# Designing a nanobody against an Acidianus DUF309 protein

The target is a DUF309 domain-containing protein from Acidianus: MERKIYFYDKEKYFPLIKQFLRERGINVIDVRLCKYMEVDAEGNVEDILGKANFIVDTKNLEEGNFFYLFSEGRFWEAHESLEKIWRTKDGKEKDFQQSLILIATAMLKYCKGEKDIAFKLIMNAREILGKTTNNELLEFLKNIIVQK

The starting nanobody, numbered sequentially rather than by an antibody scheme: EVQLLESGGGLVQAGDSLRLSCAASGRTLFTYDVGWFRQAPGKEREFVAAINWIEGSTYYADSVKGRFTISRDNAKNTVYLQMNSLKPEDTAIYYCAAAFDVDVLYPELSGEYAYWGQGTQVTVSS

Predicted complex (target, then binder):
């Protein structure tokens, strides 16, 4: 089975849903809860949870779309859009990309109600950004504001 | 995808120390949570320790508290389990496991982890 992300209304979430799906033969990679409940898995998730709102094939994830994905509340996908690119960078550019990855992760923790962890992730991102130029931070903020 | 490879197991005497390593490939672990589990012959797999990579929070089974320490090295993309004051009861196959977002309330549940290594044998003789 190919790996896909199934998007459900966030109200379908329940504790231990990963174990529930795994017991029923689904190879669950993750379940993420923000704007949607994202079920990242291999297997026939719809047979168990019903029809998804929409489905994304992880092989067709849009490259270079961090800010778009972030603005859509698709923070794991935003995180992933930079992971491959981040590995090919060095110096201050790599630090900036790492800070964006941390910010996306912080939003996932925040959505889950883990505010203390989210705050620590933002502080880590800010510490890394102290090694980069203020222009890169301003460009990030401009992109968020202009896109909305 | 994450691939995990455990190493550092072996045969030691009671009271000795060992350091297990869990090296990851495929992507960095810096946004992942990592756990160690073990399985003795004829027993169910049990939780040993876990670390939240970014926050640095650690969790330990009661049977290993004060003796085992979990830590990470971001540069090497590796998690370590330092095992001190080893006892014959610590004899098991030790497995490394990882997930992007382990529930902080349930770090001891194996069902929270998506990626698993093949394990490394630790044998502690009396």

Every structure and binding outcome here is a computational prediction, not a measurement.

## CDR3 and its neighbor CDR1

What happens when the binder takes Phe30Gln and Asp101Tyr together? Phe30, in CDR1, rests on target Gln98 and Leu102; Asp101, in CDR3, forms salt bridges with target Lys109 and Lys112 but lies near the negative Glu114.

The pair is predicted to be advantageous and becomes the incumbent, the design that later changes build on. Gln30 only grazes the target. Tyr101 lies against target Arg32, Leu33, Leu108 and Lys112, adding hydrogen bonds to Asp30 and the Leu33 backbone. Broader packing and less repulsion may help, but this variant cannot separate the changes.

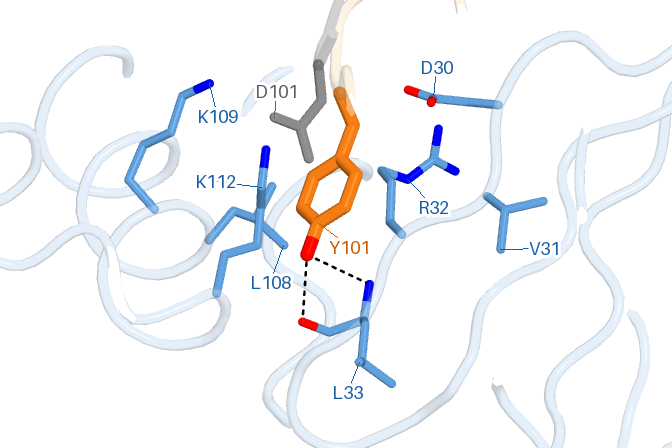
Asp101Tyr, with the old side chain gray, the new one orange, and target residues including Arg32, Leu33 and Lys112 blue. Each close-up shows one of several predicted models, with close polar atoms joined by dashes; the description keeps to bonds found in a majority of the models.

Does Phe100Tyr suit a CDR3 ring that sits against target Trp76, His79 and Leu108?

The predicted effect is strongly negative, so the change is dropped. The binder cannot be placed reliably, leaving no contacts to explain the cost of the added hydroxyl.

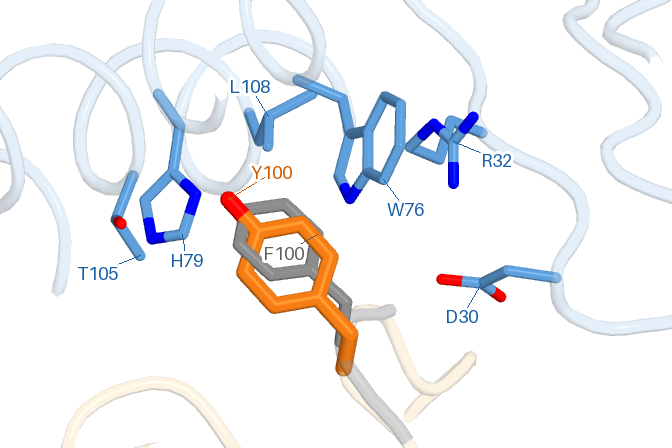
Phe100Tyr beside target Trp76, His79, Thr105 and Leu108.

What about Gly111Thr, where the CDR3 glycine offers only a backbone hydrogen bond to target Arg22?

This is predicted to be advantageous and is carried forward. Thr111 keeps the bond and leans against target Gln19 and Arg22, probably covering surface that glycine cannot reach.

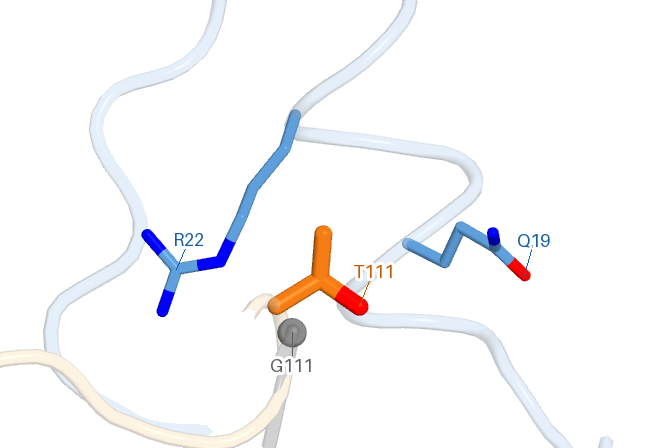
Gly111Thr beside target Gln19 and Arg22.

How does Gln30Asp fare, given that the incumbent's glutamine now hydrogen-bonds to target Gln98 and touches Leu102?

It is predicted to be damaging. Asp30 makes no lasting contact, and binder Thr31 loses its hold on target His79. A shorter, charged side chain seems poorly matched to this partly nonpolar patch.

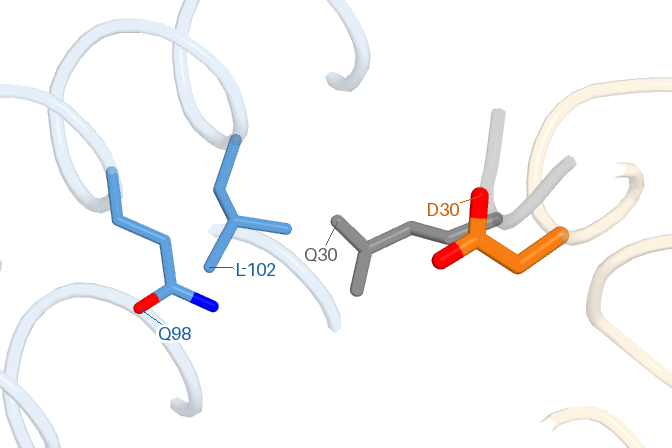
Gln30Asp near target Gln98 and Leu102.

Would Val102Ile make more of a CDR3 position that only brushes target Lys18 and Lys112?

The predicted effect is negative. Ile102 gains a backbone hydrogen bond to target Lys112, but CDR1 loses its bond to target Gln98 and its packing against His79 and Thr105. Those losses may outweigh the local gain.

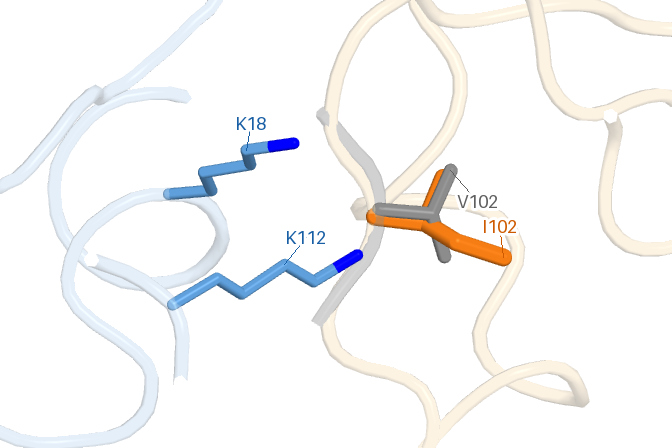
Val102Ile near target Lys18 and Lys112.

What does Ala114Met do where the small CDR3 alanine meets target Ile29?

It is predicted to be severely damaging, and no dependable arrangement of the complex emerges. Methionine may need more room than this spot offers.

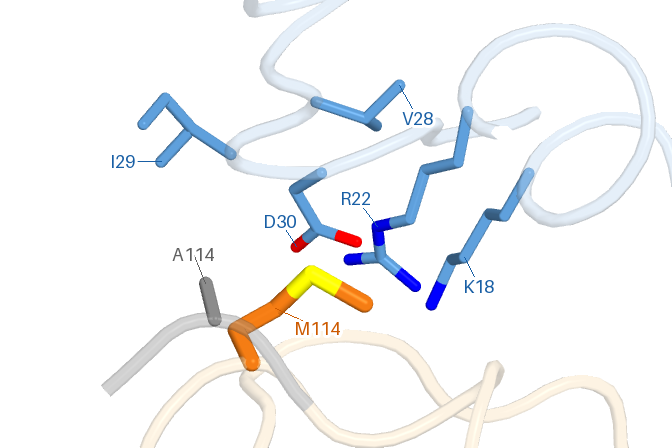
Ala114Met among target Arg22, Val28, Ile29 and Asp30.

Can Tyr101Ser, which keeps a hydroxyl, stand in for the ring lying against target Arg32 and Lys112?

The predicted effect is strongly negative, and the binder's placement becomes uncertain. Serine probably lacks the reach and surface to fill this site.

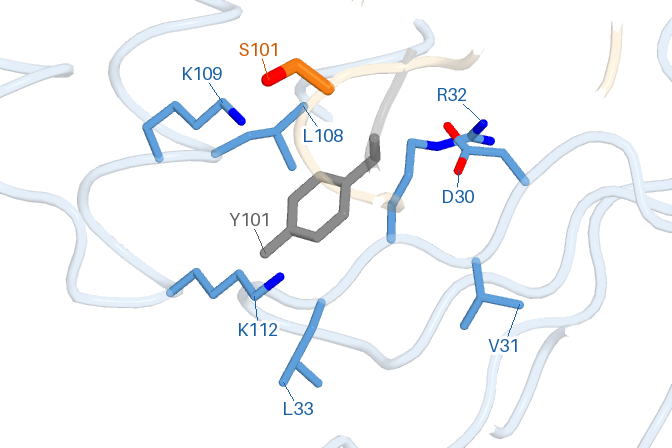
Tyr101Ser laid onto the earlier design's pose, with target Arg32, Leu33, Leu108 and Lys112.

What follows from Thr31Tyr in CDR1, where threonine hydrogen-bonds to target His79 and touches Thr105?

The change is predicted to be damaging. Tyr31 meets target Leu102 and Thr105, but the His79 bond disappears, as does the bond from binder Gln30 to target Gln98. The new packing apparently does not repay those losses.

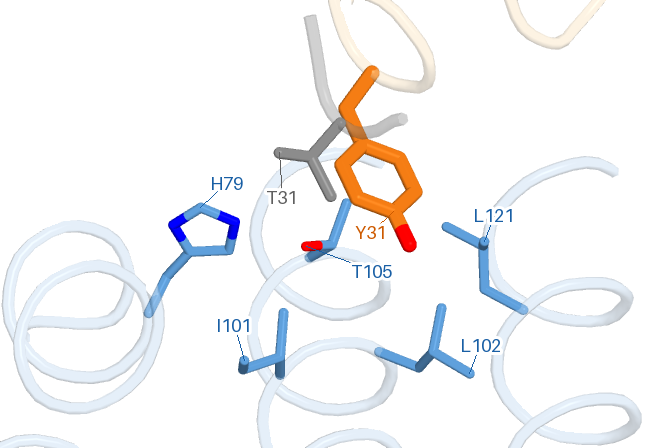
Thr31Tyr among target His79, Leu102 and Thr105.

How does Phe100Tyr fare on the present incumbent, whose phenylalanine contacts target Arg32, Trp76, His79 and Leu108?

This time the predicted effect is positive, and the change is kept. Tyr100 preserves those contacts and hydrogen-bonds to target Thr105, a plausible source of the gain, while binder Tyr115 reaches target Ile29. Only binder Thr111 distinguishes this variant from the earlier attempt. The contacts do not explain the reversal, which cautions against judging a change in a single background.

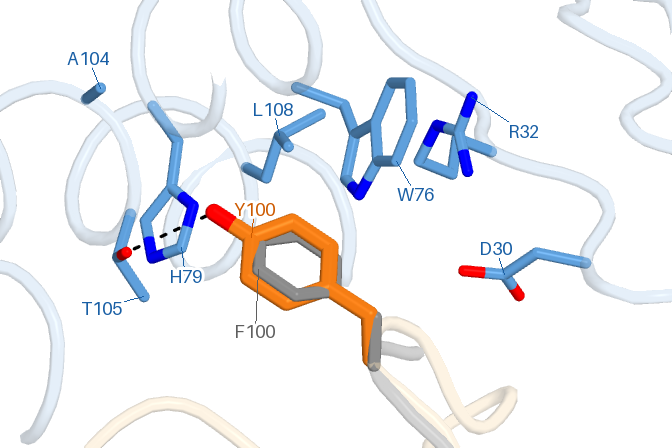
Phe100Tyr with target Arg32, Trp76, His79, Thr105 and Leu108.

What if Tyr101Asp restores the starting residue, removing the ring from target Arg32, Leu33, Leu108 and Lys112?

The reversion is predicted to be severely damaging, with no trustworthy model of the complex. Together with the serine variant, it suggests that this site values tyrosine's packing above an acid's attraction to nearby lysines.

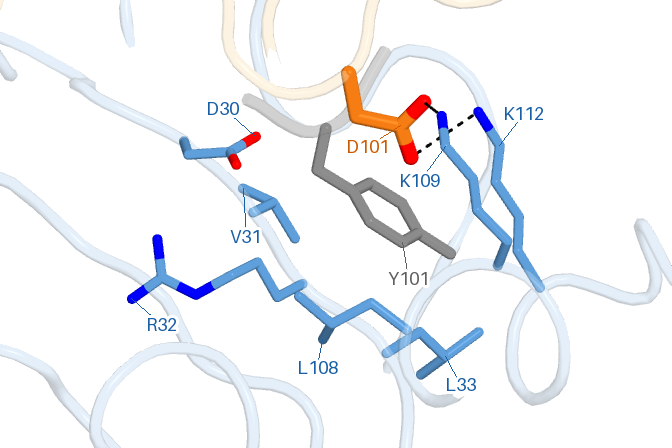
Tyr101Asp beside target Arg32, Leu108, Lys109 and Lys112.

And what of restoring phenylalanine through Gln30Phe, now that the glutamine rests only on target Leu102?

The predicted effect is strongly negative. Phe30 finds no stable partner, while binder Glu1 pairs with target Arg3 but approaches the like-charged Glu80. The binder may have shifted; in this background, glutamine seems to fit better than a rigid ring.

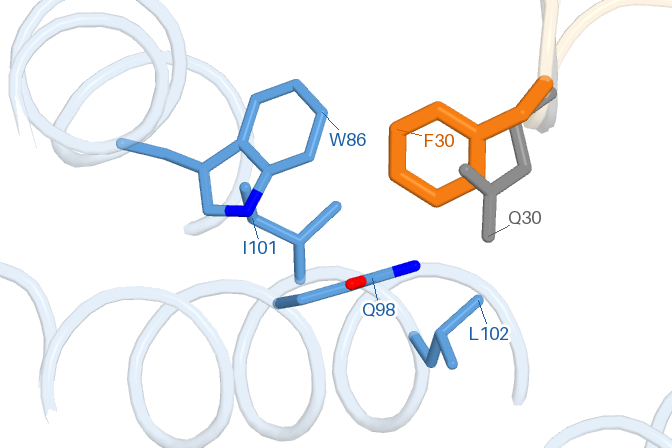
Gln30Phe near target Trp86, Gln98 and Leu102.

What results from combining Tyr101Asp with Val104Met in CDR3? The tyrosine lies against target Arg32 and Leu108, and the valine against target Glu114.

This variant is predicted to be severely damaging and has no well-defined binding position. Tyr101Asp alone does likewise, so methionine's own effect stays unknown.

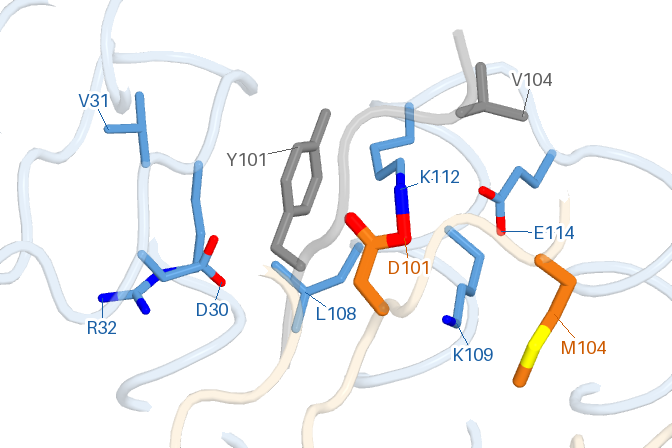
Tyr101Asp and Val104Met with target Arg32, Leu108, Lys112 and Glu114.

## Contacts around target Ile29, Glu80 and Leu16

Does Tyr115Phe matter, removing just the hydroxyl from a CDR3 ring that touches target Ile29?

Its predicted effect is strongly negative. Phe115 still touches Ile29, and binder Ile54 gains contact with target Leu121, so the contacts leave this result unexplained.

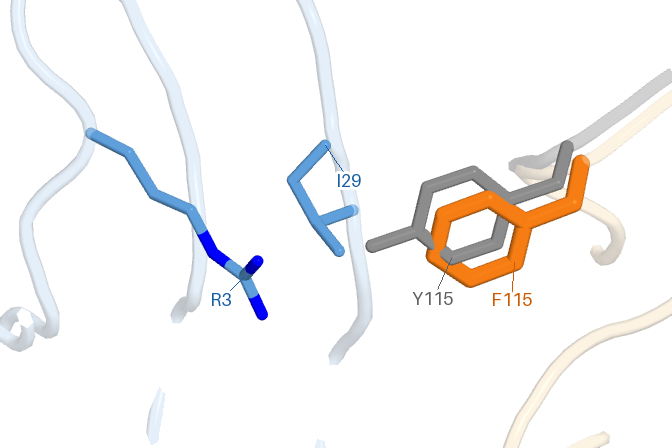
Tyr115Phe near target Arg3 and Ile29.

How does CDR1 take Arg27Tyr, when the arginine forms a salt bridge with target Glu80 and lies along Glu83?

The change is predicted to be tolerated but about neutral, so the incumbent keeps arginine. Tyr27 hydrogen-bonds to Glu80 and touches both glutamates, which may compensate for the salt bridge.

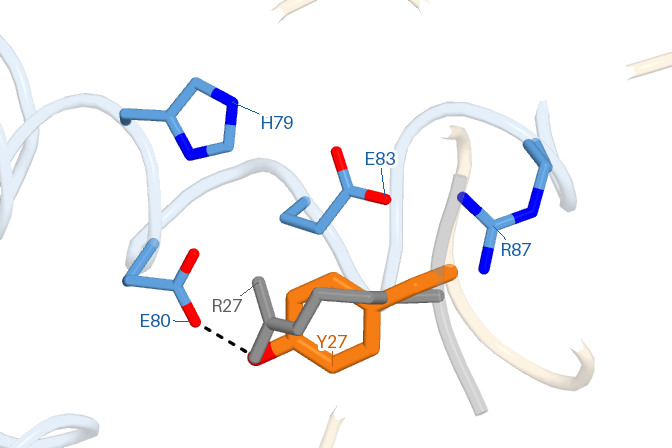
Arg27Tyr beside target Glu80 and Glu83.

What does Tyr115Lys do, putting a flexible, positive side chain where the ring meets target Ile29?

It is predicted to be severely damaging, and the complex cannot be modelled with confidence. With phenylalanine also disfavored, this position may need both ring and hydroxyl.

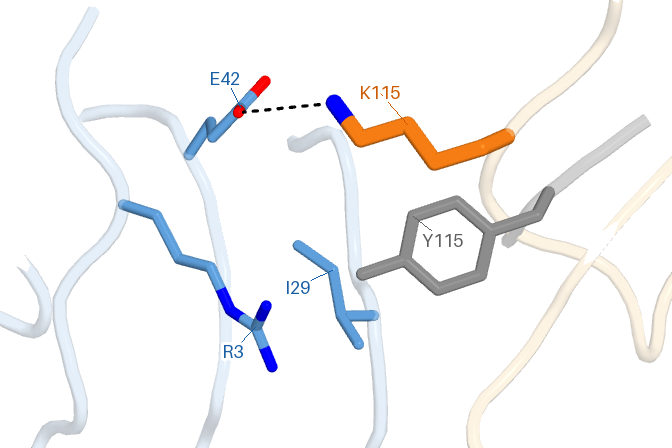
Tyr115Lys near target Arg3, Ile29 and Glu42.

Does Tyr106Trp, enlarging the CDR3 ring that rests on target Leu16, alter the picture?

The predicted effect is strongly negative. Trp106 still meets Leu16, but binder Tyr115 parts from target Ile29. The bulkier ring might displace the loop.

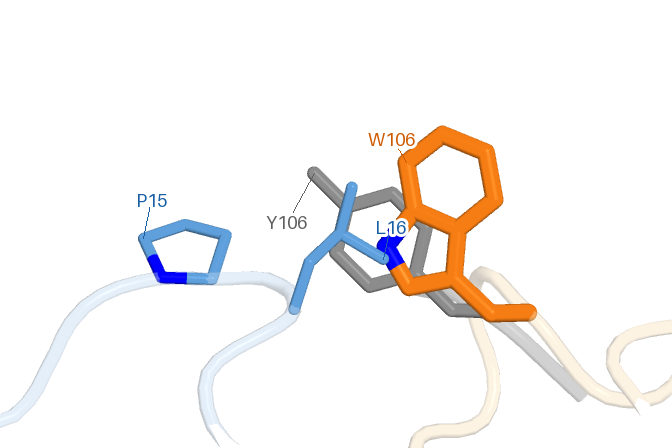
Tyr106Trp beside target Pro15 and Leu16.

## Around target Lys109 and Lys112, and the edge of CDR1

What comes of Asn52Ser in CDR2, where asparagine hydrogen-bonds to target Lys109 and Glu114 and touches Ile117?

This is predicted to be damaging. Ser52 holds no consistent contact, probably because it is too short to reach the partners of the amide, which can both donate and accept hydrogen bonds.

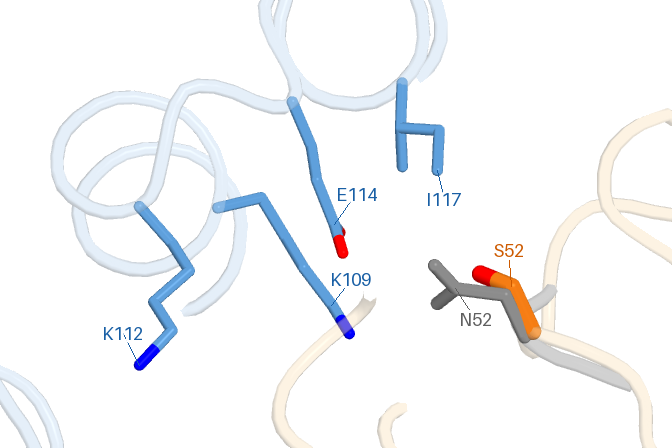
Asn52Ser near target Lys109, Glu114 and Ile117.

How do Gly26Tyr and Tyr101Asp behave together? The CDR1 glycine only skims target Arg87, while Tyr101 lies among target Arg32, Leu33, Leu108 and Lys112.

The predicted effect is strongly negative, with the binder's position unresolved, so the incumbent stands. Losing Tyr101 could account for this, and Gly26Tyr cannot be judged separately.

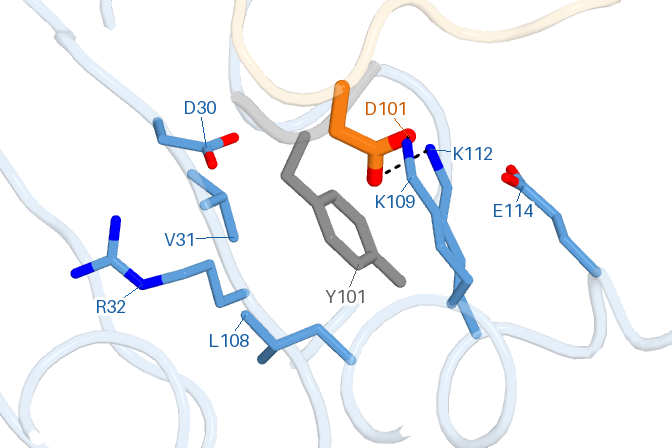
Tyr101Asp with target Arg32, Leu108, Lys112 and Glu114.

## The whole interface

The best design carries Phe30Gln, Phe100Tyr, Asp101Tyr and Gly111Thr: EVQLLESGGGLVQAGDSLRLSCAASGRTLQTYDVGWFRQAPGKEREFVAAINWIEGSTYYADSVKGRFTISRDNAKNTVYLQMNSLKPEDTAIYYCAAAYYVDVLYPELSTEYAYWGQGTQVTVSS

It is predicted to be a large improvement on the start, with moderate confidence in the modelled interface.

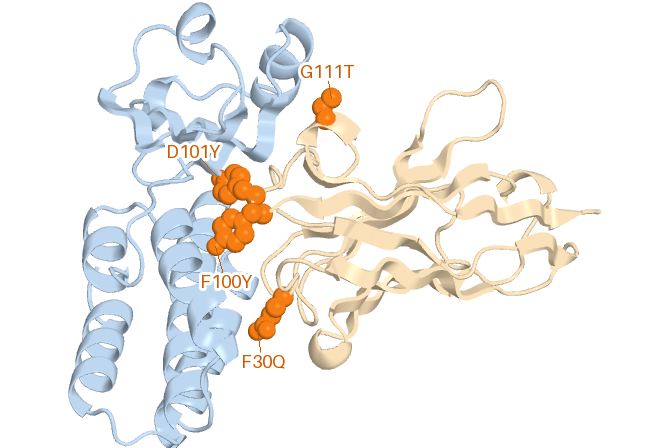
The final complex, with the target pale blue, the binder pale orange and side chains that differ from the start as orange spheres.

Against this target, the predictions favor a CDR3 built around tyrosines. Binder Tyr101 packs among target Arg32, Leu33, Leu108 and Lys112. Binder Tyr100 meets target Trp76 and His79 and bonds to Thr105, though it is favored only with binder Thr111, which covers target Gln19 and Arg22. Tyrosine is also preferred at binder positions 106 and 115, and a small alanine at 114.

In the other loops, the predictions favor neutral polar side chains of suitable length: Gln30 by target Leu102, Thr31 at target His79, and Asn52 between target Lys109 and Glu114. Binder position 27 accepts arginine or tyrosine.

They disfavor small or acidic residues at binder position 101, aspartate or phenylalanine at 30, serine at 52, phenylalanine or lysine at 115, and the larger side chains tried at 31, 102, 106 and 114.